This site on a DUF86 domain-containing protein from Candidatus Uhrbacteria posed two chemical problems at once. Its helices presented a spread of acidic side chains, which are costly to bury without a partner, while its C-terminal end mixed hydrophobic groups with exposed backbone. The structures and outcomes described here all came from computation, so treat them as plausible estimates that no experiment has confirmed.

Target sequence: MASKSDDLYIEHILEASDQIIHYVDGLDWQDFIQDRKTHDACIRQIEIIGEAAKRLSNNCTNAVDLPWKEITGTRDFLIHNYAEVDLRSLWTTIQEDIPVLKERLNNFLIGKTYL

Starting design, an 85-residue minibinder: GLTKKEQKEIMKALNDFMRKVLKVIEIMRKIVKKIFKKLGAEGNKELEKMEKEALRQVNRLKTAAQAQYRKIRRVLLAEFDKMNQ

This is the structural model for those sequences.
């Protein structure tokens, strides 16, 4: 059973995930690689996701089947040196990982038992 | 004020309703896919573009519904916390 603090962090993760999807809405790969403002915005949201995920309790992370260690480390993986972004990896994260994260956490909230 | 039993019943009702909303949205997605399959969209760039746009709109509806659910849930849980103090 997740704590009240877990609810807050899950909501932060979902809001950041929604923002990422909003930022890339309607873009293809060619649009994305040329949109530096969008890259920076998505990276910031991914950082928020990682920070919120670090704060989740073990009860929560055991209840939701997601690669939590990868989630918390995604920002560091995507940024090379001090400023260079791995755009292919960022795009893959947004297109493949973010939707799964959203689906699993939204379903978790709907399925929670209240005391 | 509401008892904890009543609070639990309200949250269950909200969650049950949200499950139904998501089911309807998934039916919409399946209908879109069926329509474009019958139109012969595979290999037709114009029809594929139209299908992609329609599915994009279904996904936006799902996202909006989930966000609204979280807002309502947050308000209700906060009010219940006040009642239980």

The binder's first helix lay against target Ile110 and Tyr114, and its second ran along the acidic surface. Below, residues belong to the binder unless marked as the target's.

### Trial 1: positions 5 and 30

Compared with the starting design, Lys5→Glu/Lys30→Ile was computed to be about neutral for binding. Neither position made a lasting contact before or after, which probably explains the tolerance, although Leu77 lost touch with target Tyr114. The starting sequence remained the working design.

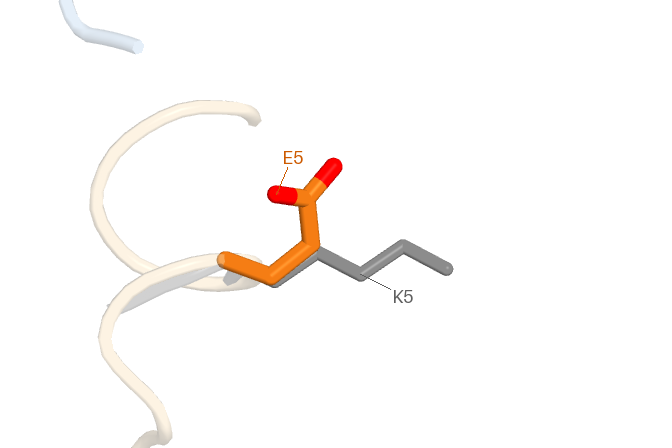
Lys5→Glu, with the old side chain gray and the new one orange; target residues, blue in close-ups, are too distant to appear here. Throughout, dashed lines are the polar contacts of just the one model drawn; the description keeps to bonds found in a majority of the models.

### Trial 2: positions 8 and 15

Against the working design, Lys8→Phe/Asn15→Tyr was predicted to give a poorer binder. Lys8 had rested on target Tyr114, and Asn15 had hydrogen-bonded to the backbone of target Ile110. The variant could not be placed reliably, but tyrosine may have been too long to reproduce that close backbone bond.

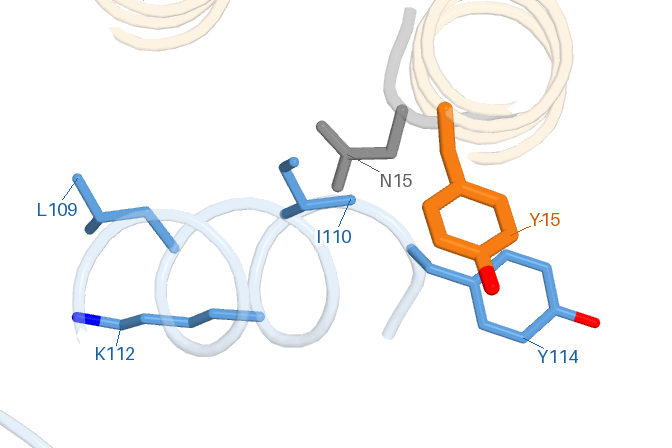
Asn15→Tyr beside target Leu109, Ile110, Lys112 and Tyr114.

### Trial 3: positions 62 and 77

With Lys62→Arg/Leu77→Phe, modelled binding suffered. Lys62 had formed a salt bridge with target Glu103, which arginine only grazed despite having the same charge. Phe77 kept leucine's contact with target Tyr114, so the lost bridge was the more visible suspect.

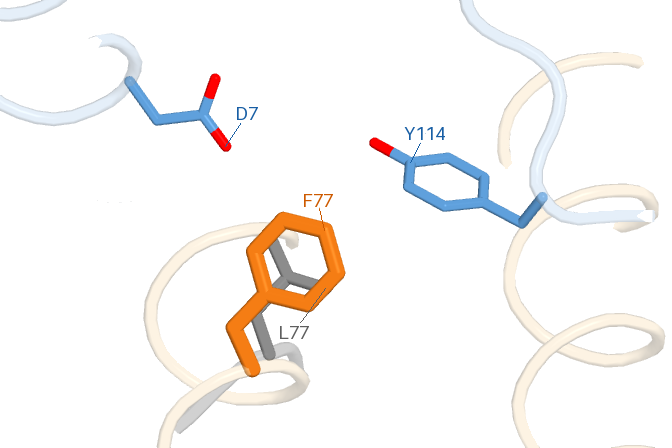
Leu77→Phe with target Asp7 and Tyr114.

### Trial 4: positions 66 and 73

The prediction for Gln66→Leu/Arg73→Ala was much weaker binding. Gln66 had hydrogen-bonded to target Asn106, while Arg73 had paired with target Asp7 and Glu11 and bonded to target Tyr114. No dependable complex emerged, and neither nonpolar side chain could have supplied those bonds.

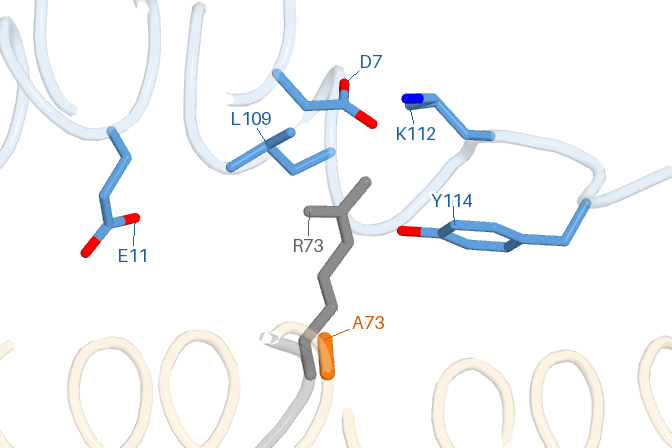
Arg73→Ala near target Asp7, Glu11, Lys112 and Tyr114.

### Trial 5: positions 8 and 15

With Lys8→His/Asn15→Tyr in place, expected binding fell sharply, and the binder's position became uncertain. Tyr15 was shared with trial 2, again suggesting a poor fit against the backbone of target Ile110, though it was never tested alone.

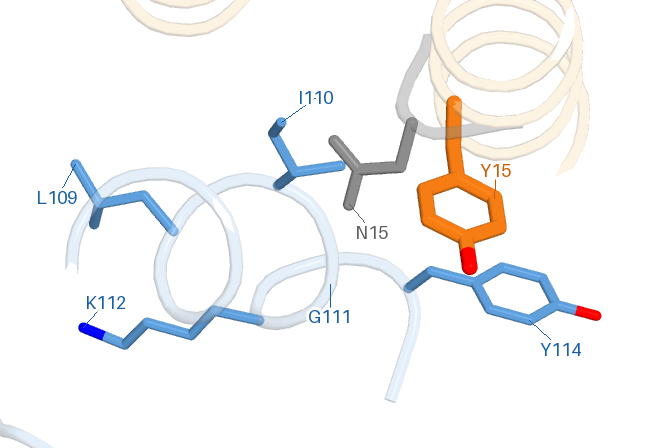
Asn15→Tyr alongside target Leu109 to Lys112 and Tyr114.

### Trial 6: positions 70 and 81

Predicted binding, given Arg70→His/Asp81→Glu, dropped steeply. Arg70 had lain across target Leu14 and Leu109, with its tip engaging target Asp18 and Asn106. Asp81 had paired with target Lys4. The new arrangement was unresolved, but glutamate preserved the charge, whereas a short, mostly neutral histidine seemed unlikely to cover arginine's several jobs.

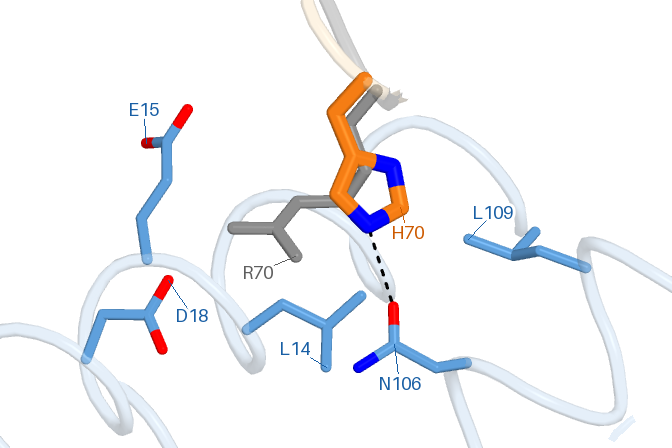
Arg70→His among target Leu14, Asp18, Asn106 and Leu109.

### Trial 7: positions 73 and 74

Arg73→Gln/Arg74→Met was computed to be strongly negative for binding. Between them, the arginines had formed salt bridges with target Asp7, Glu11 and Glu15. Neutral replacements presumably left this acidic cluster uncompensated, although there was no trustworthy structure to inspect.

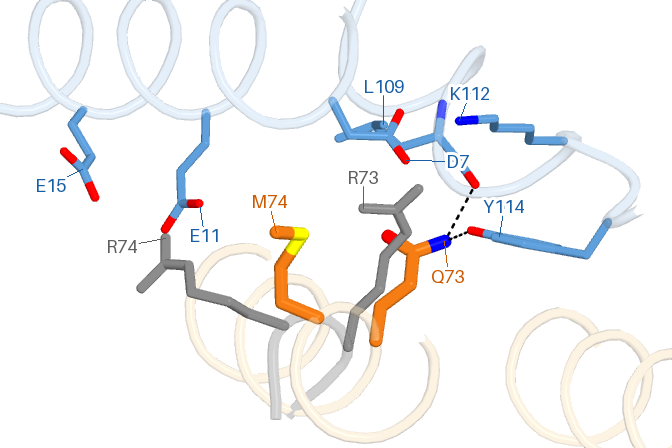
Arg73→Gln/Arg74→Met opposite target Asp7, Glu11 and Glu15.

### Trial 8: positions 19 and 66

Arg19→Tyr/Gln66→Arg was predicted to leave a far poorer binder, with no settled placement. Arg19 had bonded to the backbone of target Ile110, and Gln66 to target Asn106. Hydrogen bonds depend on reach and angle, and either swap could have spoiled that geometry.

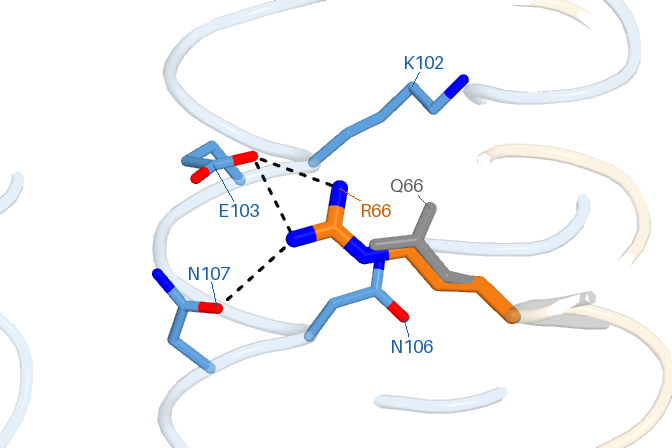
Gln66→Arg near target Lys102, Glu103, Asn106 and Asn107.

### Trial 9: positions 56 and 74

Modelled binding suffered badly under Arg56→Lys/Arg74→Tyr. Arg56 had paired with target Asp25, and Arg74 with target Glu11 and Glu15. Tyrosine removed a charge and lysine shortened the reach, so both may have mattered, but the complex was too uncertain to tell.

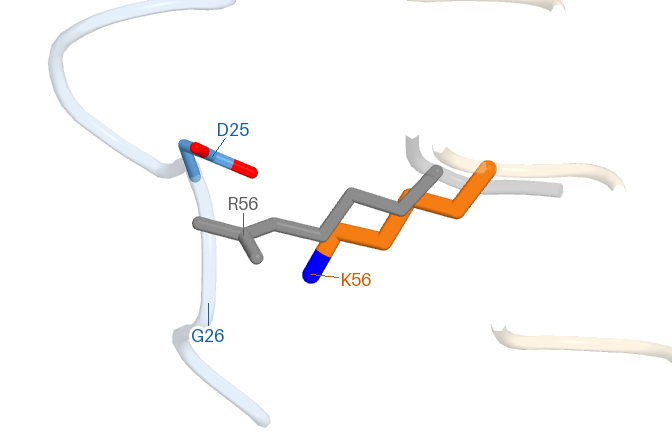
Arg56→Lys by target Asp25 and Gly26.

### Trial 10: positions 18 and 56

On this prediction, Met18→Leu/Arg56→Ser made binding weaker. Leu18 still sat against target Ile110, but Ser56 merely brushed target Asp25, where arginine had formed a salt bridge. Losing that pairing was the likelier cause.

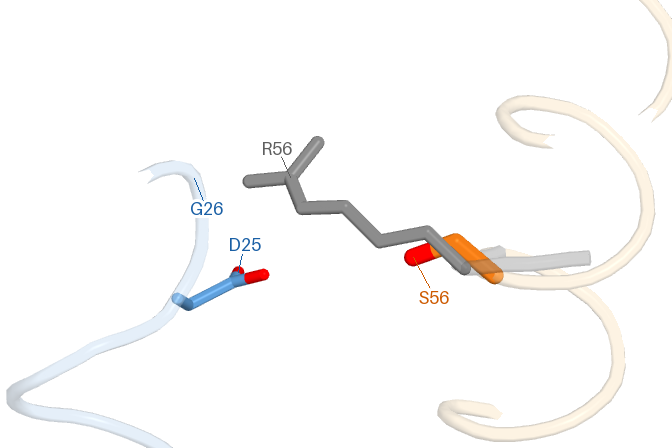
Arg56→Ser by target Asp25 and Gly26.

### Trial 11: positions 73 and 77

Once Arg73→Leu/Leu77→Glu was in place, computed binding fell a long way. The swaps removed the arginine serving target Asp7 and Glu11 and put an acid where leucine had touched target Tyr114. Repulsion from the acidic patch was plausible, though no reliable structure showed it.

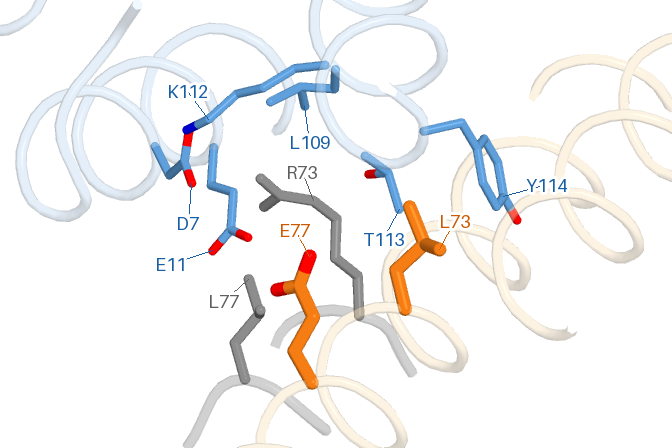
Arg73→Leu/Leu77→Glu with target Asp7, Glu11 and Tyr114.

### Trial 12: positions 66 and 73

Given Gln66→Thr/Arg73→Met, expected binding dropped heavily, and the binder found no convincing position. Threonine may have been too short to reach target Asn106, and methionine offered no charge to target Asp7 and Glu11. Every replacement of Arg73 had fared very poorly, though always alongside another swap.

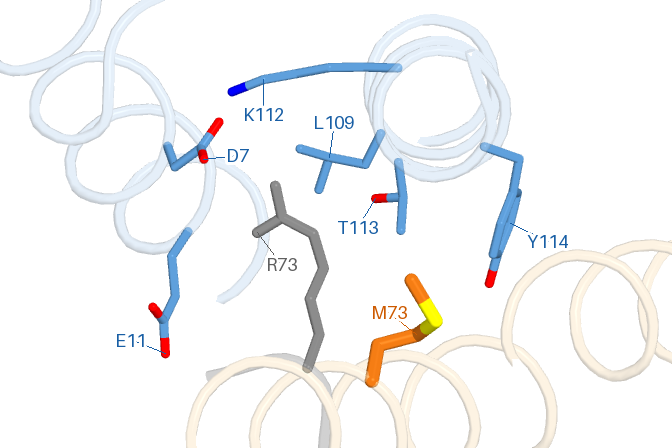
Arg73→Met near target Asp7, Glu11, Lys112 and Tyr114.

### Trial 13: positions 12 and 66

Against the still unchanged working design, Lys12→Asn/Gln66→His was computed to be positive for binding. Lys12 had lacked a steady partner, whereas Asn12 lay against target Tyr114 and hydrogen-bonded to its backbone. His66 touched target Asn106 without glutamine's hydrogen bond.

Elsewhere, Lys8 gained a bond to the backbone of target Leu115, Asn15 moved its backbone bond from target Ile110 to target Lys112, and Leu77 left target Tyr114. A better grip on the target's tail may explain the gain, though neither swap was isolated. Both were carried forward.

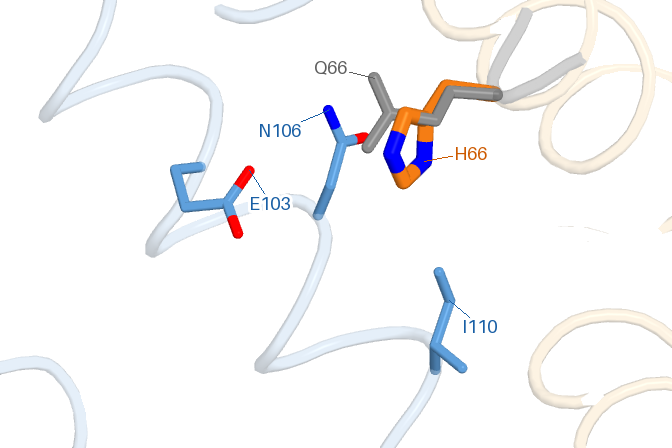
Gln66→His with target Glu103, Asn106 and Ile110.

### Trial 14: positions 15 and 70

Relative to the new working design, Asn15→Gly/Arg70→Lys was predicted to give a much poorer binder, whose placement was unclear. Glycine removed the side chain bonding to the backbone of target Lys112 and may have loosened the helix. Lysine kept the charge but lacked the branched tip with which arginine had engaged target Asp18 and Asn106 together.

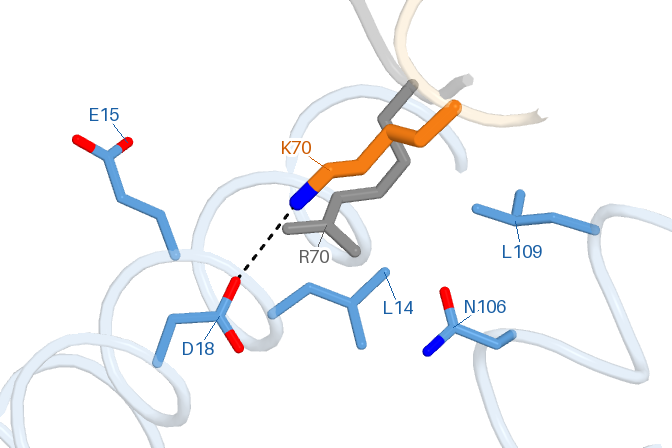
Arg70→Lys among target Leu14, Asp18, Asn106 and Leu109.

### Trial 15: positions 56 and 70

With Arg56→Lys/Arg70→Leu, predicted binding suffered. Lys56 lost hold of target Asp25 and Gly26. Leu70 touched target Leu14 and Asn106 but gave up arginine's salt bridge and hydrogen bond. The links from Arg60 to target Asp25 and from Thr63 to target Lys102 also disappeared. New contacts along the first helix, including Leu22 against target Ile110, apparently did not compensate.

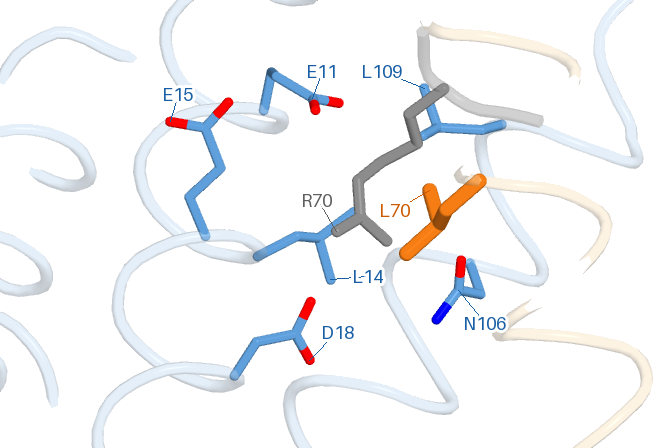
Arg70→Leu facing target Leu14, Asp18, Asn106 and Leu109.

### Trial 16: positions 5 and 19

The prediction for Lys5→Glu/Arg19→Gln was stronger binding. Glu5 had no steady contact, Gln19 kept arginine's packing and backbone bond at target Ile110, and His66 gained a hydrogen bond to target Asn106. Contacts at the swapped positions did not explain the gain, though trimming positive charge from a lysine-rich helix might have helped. Both swaps joined the working design.

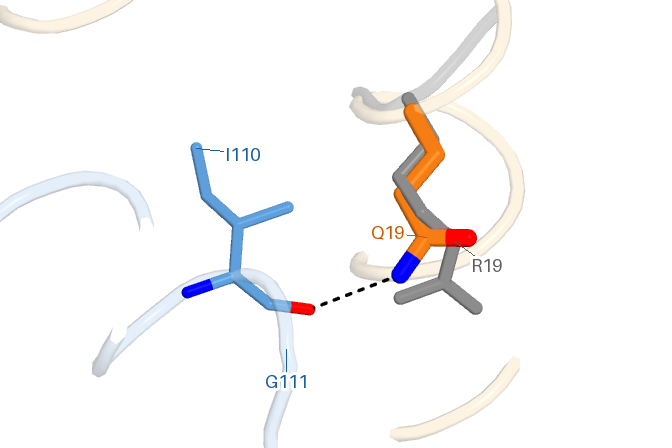
Arg19→Gln beside target Ile110 and Gly111.

### Trial 17: positions 11 and 62

With Met11→Gln/Lys62→Tyr in place, modelled binding fell sharply. Tyr62 lost the salt bridge to target Glu103, echoing trial 3. Gln11 stayed against target Tyr114, bonded to its backbone and also touched target Thr113. Neighbouring residues picked up contacts too, but Asn12 and Lys8 lost their backbone bonds to target Tyr114 and Leu115, respectively. Either the missing bridge or this rearrangement could have outweighed the additions.

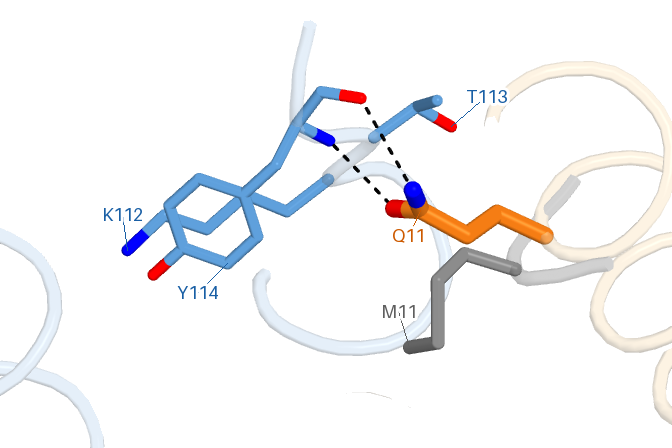
Met11→Gln with target Lys112, Thr113 and Tyr114.

### Trial 18: positions 8 and 20

Predicted binding, given Lys8→Ala/Lys20→Ala, rose. Ala8 still nestled against target Tyr114 and Leu115, without lysine's backbone bond, and position 20 had no regular partner either way. Asn15 regained its bond to the backbone of target Ile110 as Gln19 lost its own. Alanine's preference for helices, or reduced crowding of positive charges, may have contributed. Both swaps were kept.

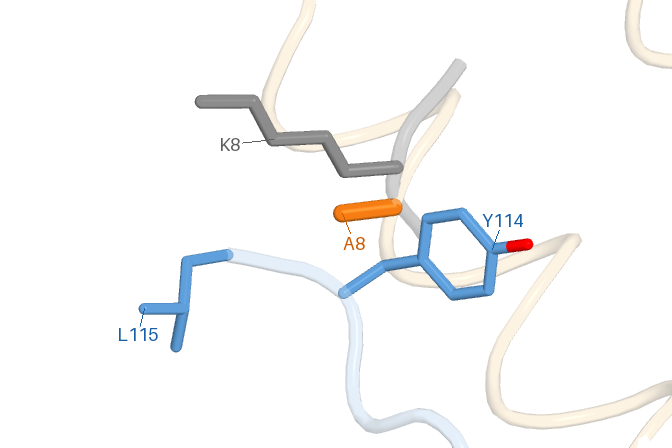
Lys8→Ala against target Tyr114 and Leu115.

### The best design and what the predictions favored

The best design combined Lys5→Glu/Lys8→Ala/Lys12→Asn/Arg19→Gln/Lys20→Ala/Gln66→His and was predicted to bind far better than the start.

Its sequence: GLTKEEQAEIMNALNDFMQAVLKVIEIMRKIVKKIFKKLGAEGNKELEKMEKEALRQVNRLKTAAHAQYRKIRRVLLAEFDKMNQ

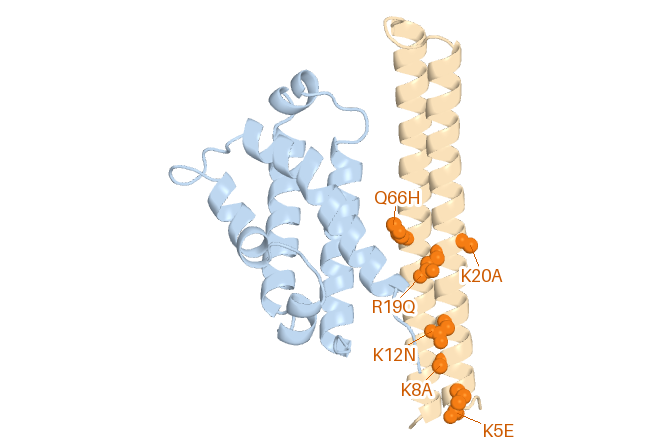
The whole final complex, with the target pale blue, the binder pale orange and side chains that differ from the start as orange spheres.

Because swaps came in pairs, preferences at single positions remain inferences. On the second helix, the predictions favored long, positive side chains facing the acids: Arg56 and Arg60 for target Asp25, Lys62 for target Glu103, Arg70 for target Asp18, and Arg73 and Arg74 for target Asp7 and Glu11. Hydrogen bonds filled out this face, from Thr63 to target Lys102, His66 to target Asn106 and Tyr69 to the backbone of target Leu109, while Asp81 paired with target Lys4.

On the first helix, they favored nonpolar Ala8, Met11 and Met18 against the target's Ile110, Tyr114 and Leu115 patch, with neutral Gln19 alongside and the short amides of Asn12 and Asn15 bonding to exposed target backbone. All three gains removed positive charge from this helix.

The changes to avoid, on these predictions, were a bulky ring or glycine at position 15 and the loss of positive charges that met target acids. Even exchanges between lysine and arginine at positions 56, 62 and 70 appeared only in poorer designs, suggesting that this target needs the right reach and shape as well as the right charge.